Side-chain substitutions in a minibinder against an archaeal deaminase

The site on this archaeal CMP/dCMP-type deaminase domain-containing protein mixes nonpolar side chains on helices and strands with loops that carry charged groups and backbone polar groups. A binder must cover the former without leaving the latter cut off from both water and hydrogen-bond partners. All structures and binding effects described here come from computation rather than measurement.

Target sequence: MSQQFLAWVAVSMGKIERPSLESLIMDFAMSLTRRATCKRAQFSCVVTSEDMTQIYGFGYNGTARGFSHDDCKFDQPGNCQCVHAEQNALIKVRVNDPRKVVFVTGQPCVTCAKLIINSGASKVYYRSAYRSDEGLELFKKAGVEIERV

Starting minibinder, 94 residues: GIERAYHRVEMQIMATMTIMLAHARIIRNNLGYDKKLVRRQKRLLRANIRKLQRLLRKFAKIVKKVNPKLRKEGRALIRMSNRLIKFANRIIAQ

Backbone model:
């Protein structure tokens, strides 16, 4: 009885409380991972305006258009034929905004971190820790804010 | 006895928390639309925060005197009540 009531109170507060824009956009990014074509790892990236009210572009990992995963070799890092989610998102951004916000479902690799920095990102949100923090260290050095959400 | 007092105050706490959630929902659903309704619901919510705090002071004394099972359950209700008060104050601040 009491446990059910306490659970109901907690759920009710959550339903009433307005979610943050960053948490909502990250939930959208997480749902996009289901579109990734790689069976081994599924990632997505969403790029927004600084106030997060405009989505400039999004992407998920997969092969180049017209190619299949038949030749994918997953025995070593970097042997994947996928274009990274960050790369697929950034190439779709058609605005020259120097203070973009970037959402990544997994920590970016070093190469993608450099691309995000050069794209004009002011802040990066991430959900899942990757094996290495090297990408996050690059954001720190470049003055790009980072936050796990 | 002490167990009867425990259950009486417990029910008052639960009823007050239920009403507070109703106020919070009405505030959130009408924010920016019906300013008079929102103002009234905030006033009622503040009053129920004060009522809940009074009930919690009473309940805390009773919880110390009951058997270990009721004490554990009572402490959980107190913790959730404090979370609800914090939540309710955030809703009022909007």
């Amino acid at each position: 009885m009491s446990q059910q009531f306490l659970a109901w109170v907690a759920v009710s507060m959550g339903k009433i409380e307005r979610p943050s824009l960053e948490s909502l956009i990250m939930d959208f990014a997480m749902s996009l991972t289901r579109r990734a074509t790689c069976k081994r790892a599924q990632f997505s990236c969403v790029v927004t305006s600084e106030d997060m009210t405009q989505i400039y572009g999004f992407g998920y990992n997969g092969t180049a258009r017209g190619f299949s995963h038949d030749d994918c070799k997953f025995d070593q890092p970097g042997n994947c034929q996928c274009v990274h989610a960050e790369q697929n998102a950034l190439i779709k951004v058609r605005v020259n905004d120097p203070r973009k916000v970037v959402f990544v479902t997994g920590q970016p690799c070093v190469t993608c971190a450099k691309l995000i920095i050069n794209s004009g990102a002011s802040k990066v949100y991430y959900r899942s820790a990757y094996r290495s923090d090297e990408g996050l260290e690059l954001f720190k050095k470049a003055g790009v804010e980072i936050e796990r959400v | 006895g002490i167990e009867r007092a425990y259950h009486r105050v417990e029910m008052q706490i639960m009823a007050t928390m239920t009403i507070m959630l109703a106020h919070a929902r009405i505030i959130r659903n009408n924010l920016g639309y019906d300013k008079k309704l929102v103002r009234r619901q905030k006033r009622l919510l503040r009053a129920n925060i004060r009522k809940l705090q009074r009930l919690l002071r009473k309940f805390a004394k009773i919880v110390k005197k009951v058997n270990p099972k009721l004490r554990k359950e009572g402490r959980a209700l107190i913790r959730m009540s404090n979370r609800l008060i914090k939540f309710a104050n955030r809703i009022i601040a909007q």

Each variant carries one substitution in the reference, the best design so far, and is compared with it. Substituted positions always belong to the binder.

The first variant changes F to M at position 87, in helix 3, where the phenylalanine lies against target M13, I16 and E17. The substitution is predicted to be tolerated, and the starting design remains the reference. Methionine reaches the same residues, so a flexible nonpolar chain can apparently stand in for the ring.

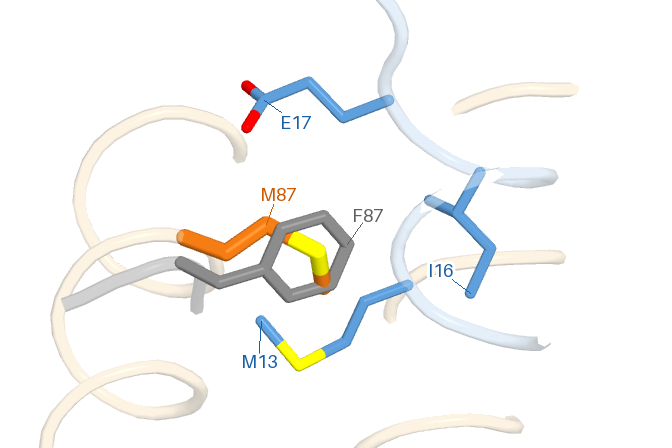
F to M at position 87, with the old side chain gray, the new one orange and target M13, I16 and E17 blue. Throughout, dashed lines are the polar contacts of just the one model drawn; the text goes by what most predictions agree on, which may be fewer bonds.

In helix 1, R to W at position 28 replaces an arginine that touches target I16 and the like-charged target R18. The variant is inferior by the score. It has no reliable modelled pose; the bulky indole may cost more than any relief of charge repulsion returns.

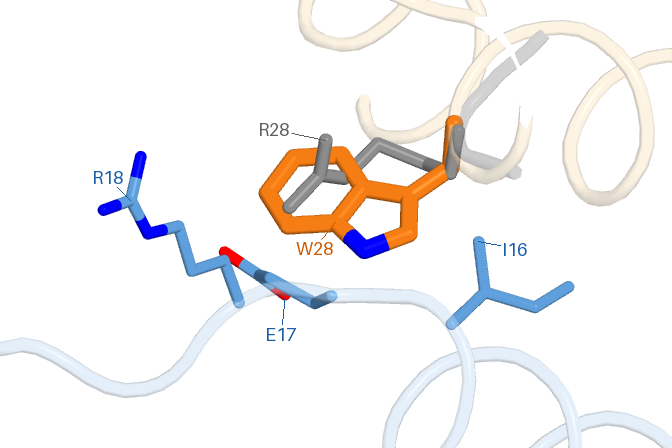
R to W at position 28, laid onto the earlier design's pose, with target I16, E17 and R18.

L to D at position 21 puts a carboxylate where a helix 1 leucine meets target W8, V9 and S12. The score is about level, and leucine stays. The aspartate hydrogen-bonds to target S12 and touches target L24 in a shifted pose. Binder H7 gains target R35 and binder M11 gains target L32 and F58, while binder A24, R25 and R28 leave target I16. These changes may offset one another.

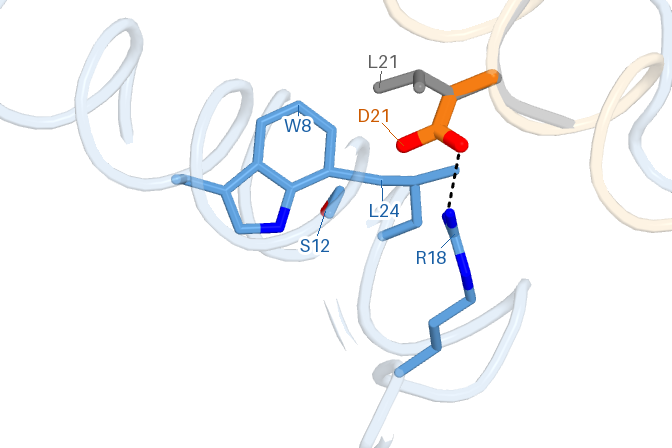
L to D at position 21, with the old binder laid onto the new pose beside target W8, S12, R18 and L24.

F to Y at position 87 adds a hydroxyl to the ring that contacts target M13, I16 and E17. The predicted gain is large, and this variant becomes the reference. Tyrosine keeps only target M13, and the pose shifts: binder H7 meets target R35, binder M11 meets target L32 and R35, and binder A24, R25 and R28 release target I16. The hydroxyl may favor this seating, but the aspartate variant makes a similar exchange without benefit, so the contacts do not fully explain the gain.

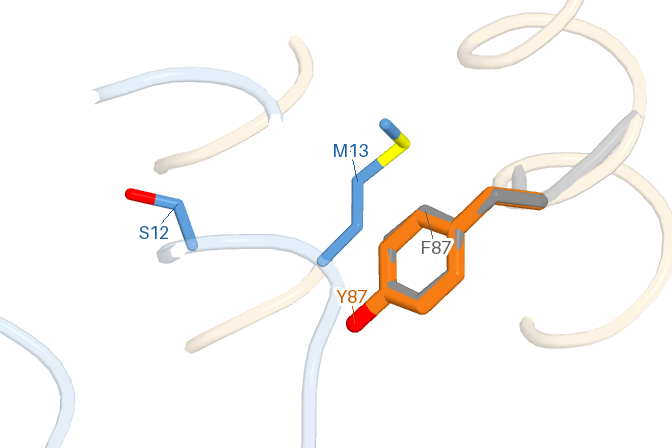
F to Y at position 87, with the old binder laid onto the new pose beside target S12 and M13.

M to A at position 11 shortens a helix 1 side chain that now lies among target L32, R35, F58 and Y60. A large predicted loss follows, and the pose becomes uncertain. A methyl group probably cannot reach this largely nonpolar patch.

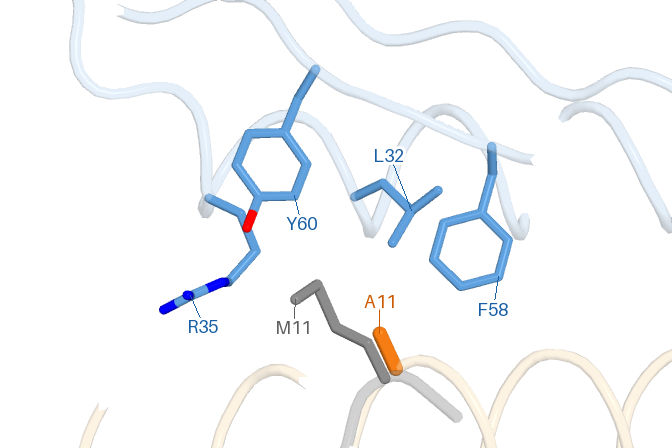
M to A at position 11, with target L32, R35, F58 and Y60.

One helical turn along, A to W at position 15 enlarges a residue that rests on target F28. This is predicted to be severely damaging, with no dependable placement of the binder. The two surfaces likely approach too closely here to admit an indole.

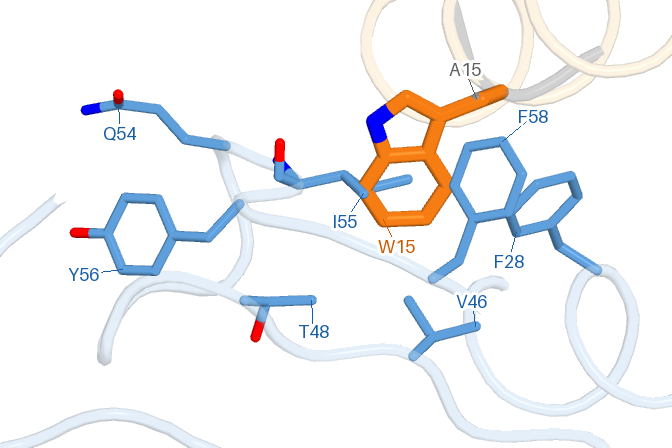
A to W at position 15, laid onto the earlier design's pose, with target residues including F28, I55 and F58.

I to F at position 26 exchanges the helix 1 isoleucine touching target L21 for an aromatic residue. The variant is far inferior by the score. Its contacts cannot be assigned with confidence, but a longer, flat ring may fit the target leucine less well than a branched chain does.

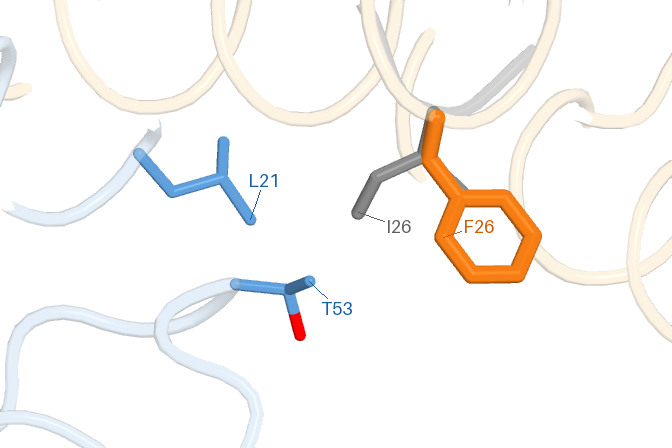
I to F at position 26, with target L21 and T53.

R to Q at position 28 removes the positive charge that sits near target R18. The score hardly moves, and arginine is retained. Glutamine makes no persistent target contact. Charge here therefore seems to matter little, which points to size or shape as the difficulty with tryptophan.

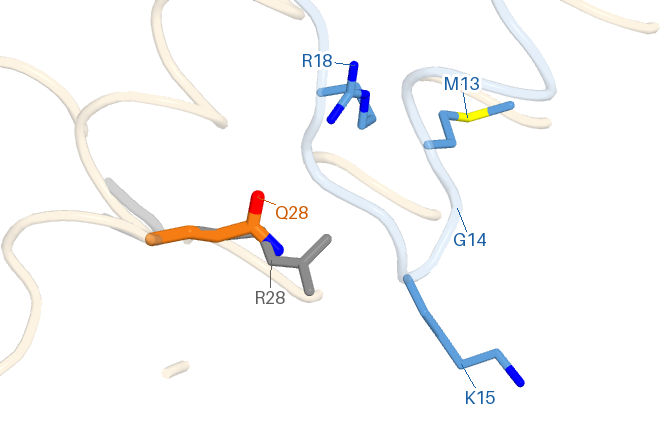
R to Q at position 28, with target M13, G14, K15 and R18.

M to I at position 14 alters a helix 1 residue in contact with target F5 and F28. The predicted loss is large, and no trustworthy pose emerges. Both residues are nonpolar, so shape is the likely cause: isoleucine branches near the backbone and lacks the reach and flexibility of methionine.

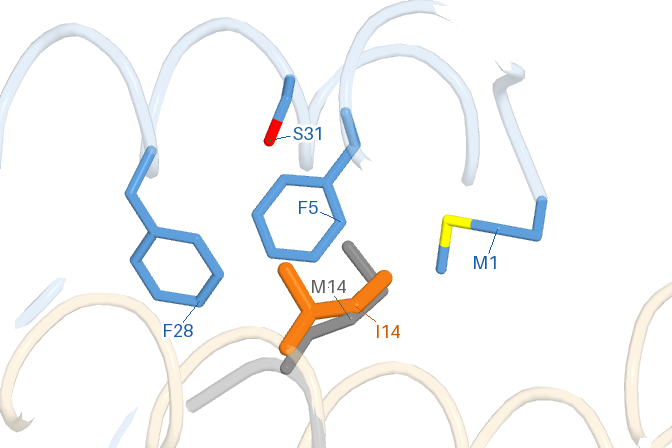
M to I at position 14, with target M1, F5, F28 and S31.

In helix 3, A to K at position 76 replaces an alanine that only grazes target L6. The substitution is predicted to be tolerated but is not carried forward. Lysine merely brushes target Q3 and L6, and its charge can probably stay in solvent.

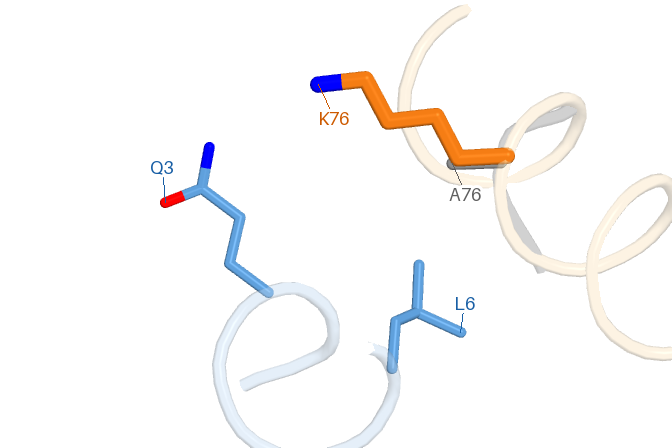
A to K at position 76, with target Q3 and L6.

A to V at position 22 adds two methyl groups to a helix 1 residue in marginal contact with target L21, L24 and M52. The variant is superior by the score and becomes the reference. Valine settles against target L21, L24 and T53, although binder M11 loses target R35. The added volume plausibly fills a small gap.

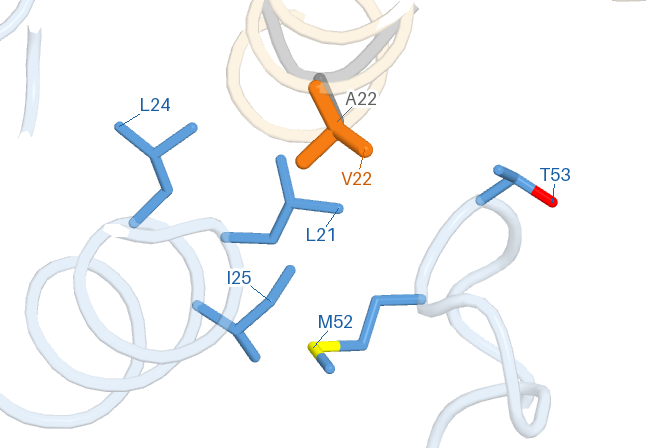
A to V at position 22, with target L21, L24, I25, M52 and T53.

Beside it, H to R at position 23 replaces a histidine lying against target T53. The result is a predicted loss. Arginine keeps that contact and hydrogen-bonds to the same residue's backbone, but binder A15 parts from target F58, and the salt bridge from binder R40 to target D51 breaks. The new bond apparently does not repay these losses.

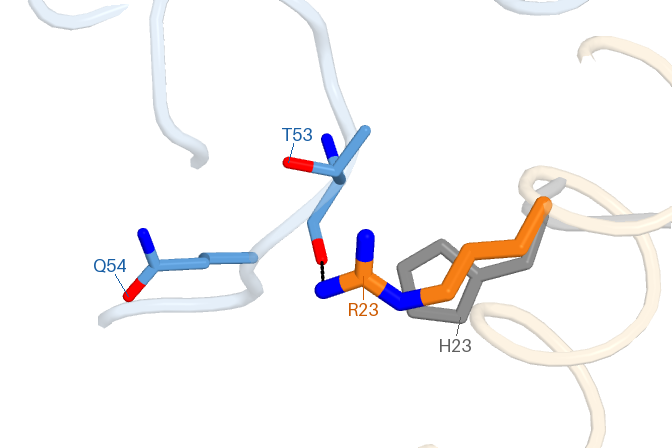
H to R at position 23, with target T53 and Q54.

In helix 2, Q to Y at position 41 places a ring where glutamine just reaches target T53. This is predicted to be damaging. Tyrosine lies against target T53, and binder H23 trades its packing there for a hydrogen bond to the backbone. Binder I19 loses target T53 and binder V22 loses target L24, suggesting that the ring competes with helix 1 for space.

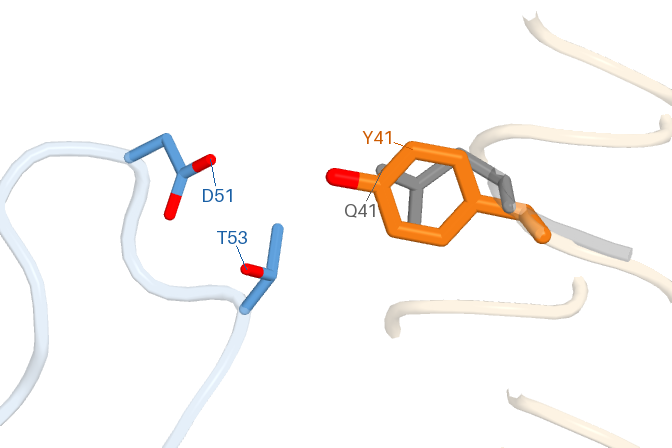
Q to Y at position 41, with target D51 and T53.

M to L at position 11 replaces the methionine touching target L32, F58 and Y60 with a branched chain of similar size. The two designs are about equal by the score, so methionine stays. Leucine contacts only target F58. Given the alanine result, this position seems to need nonpolar bulk more than methionine specifically.

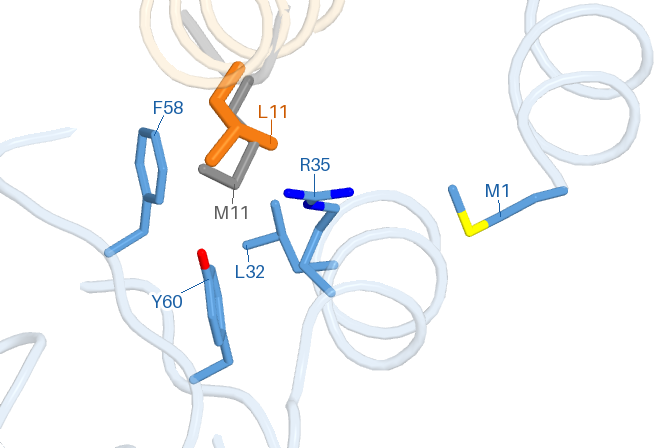
M to L at position 11, with target M1, L32, R35, F58 and Y60.

N to R at position 29 lengthens a helix 1 residue that scarcely reaches target E17. The substitution is predicted to be advantageous and enters the reference. Arginine hydrogen-bonds to the backbone of target I16 and E17. Binder M11 regains target R35 and binder R28 regains target I16, while binder R25 loses target R18. A long hydrogen-bond donor probably helps anchor the helix to this loop.

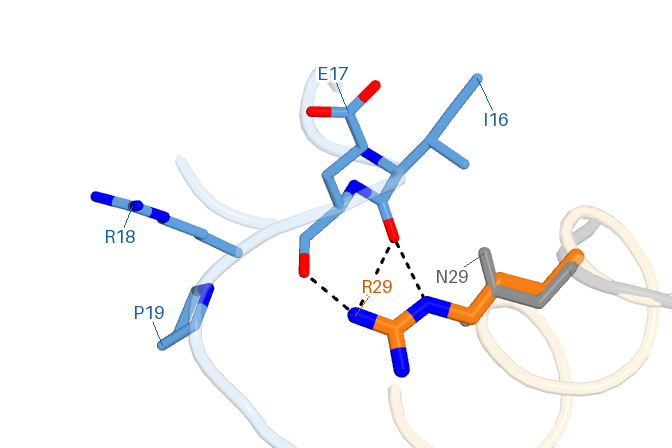
N to R at position 29, with target I16, E17, R18 and P19.

I to N at position 19 introduces an amide where a helix 1 isoleucine spans target T53, Q54 and I55. By the score, the variant is inferior. Asparagine retains only target I55, which binder T18 now also touches. Reduced packing and the cost of partly burying a polar group are likely reasons.

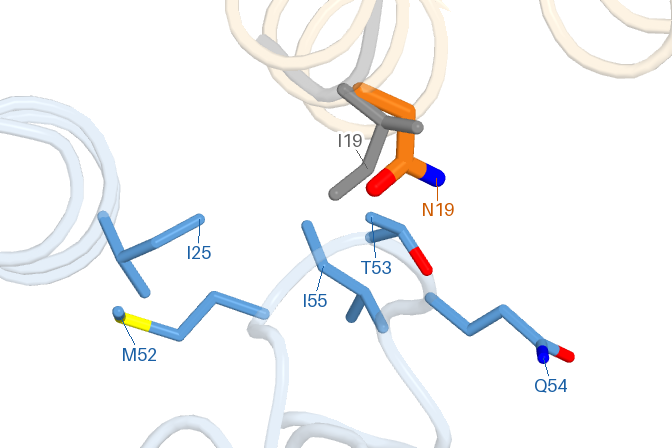
I to N at position 19, with target I25, M52, T53, Q54 and I55.

V to M at position 22 replaces the valine, which in the present reference contacts target L21 and T53. A large predicted loss results, with no well-defined pose. The space that appears to suit valine better than alanine is probably too shallow for methionine.

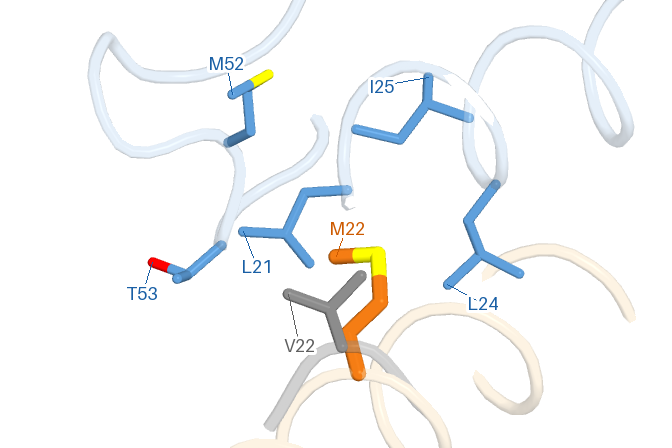
V to M at position 22, with target L21, L24, I25, M52 and T53.

The best design overall combines F to Y at position 87, A to V at position 22 and N to R at position 29. It is far superior to the start by the score, and its interface is predicted with confidence.

Final sequence: GIERAYHRVEMQIMATMTIMLVHARIIRRNLGYDKKLVRRQKRLLRANIRKLQRLLRKFAKIVKKVNPKLRKEGRALIRMSNRLIKYANRIIAQ

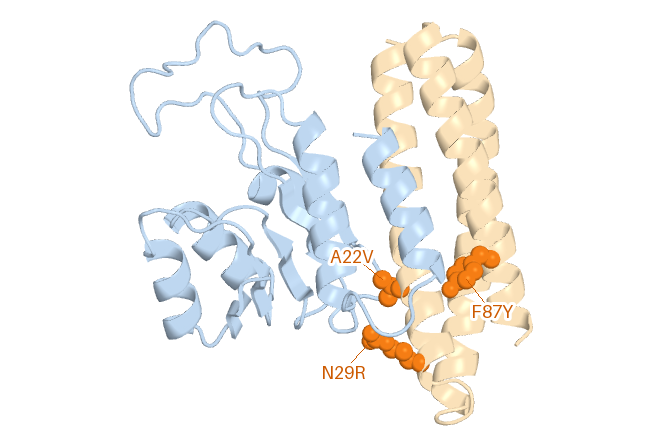
The final complex, with the target pale blue, the binder pale orange and the side chains that differ from the start as orange spheres.

The predictions favor a binder whose helix 1 presents a closely fitted nonpolar face. They call for methionine or leucine at position 11 against target F58, methionine at 14 against target F5 and F28, and a small residue at 15. Branched aliphatic chains suit position 19, on the target loop from T53 to I55, and positions 22 and 26, on target L21. Binder M17 and L21 cover the target helix around V9, although position 21 tolerates aspartate in the starting design. From helix 3, binder L77, M80 and L84 cover the stretch from target L6 to M13, and tyrosine is preferred at 87.

Polar contacts flank this face: binder H7 hydrogen-bonds to target R35, and arginines at 25 and 29 engage the loop backbone around target I16. Removing charge at 28 or adding it at 76 makes little predicted difference. The predictions disfavor large aromatic residues at 15, 26, 28 and 41, alanine at 11, isoleucine at 14, asparagine at 19, and long chains at 22 and 23.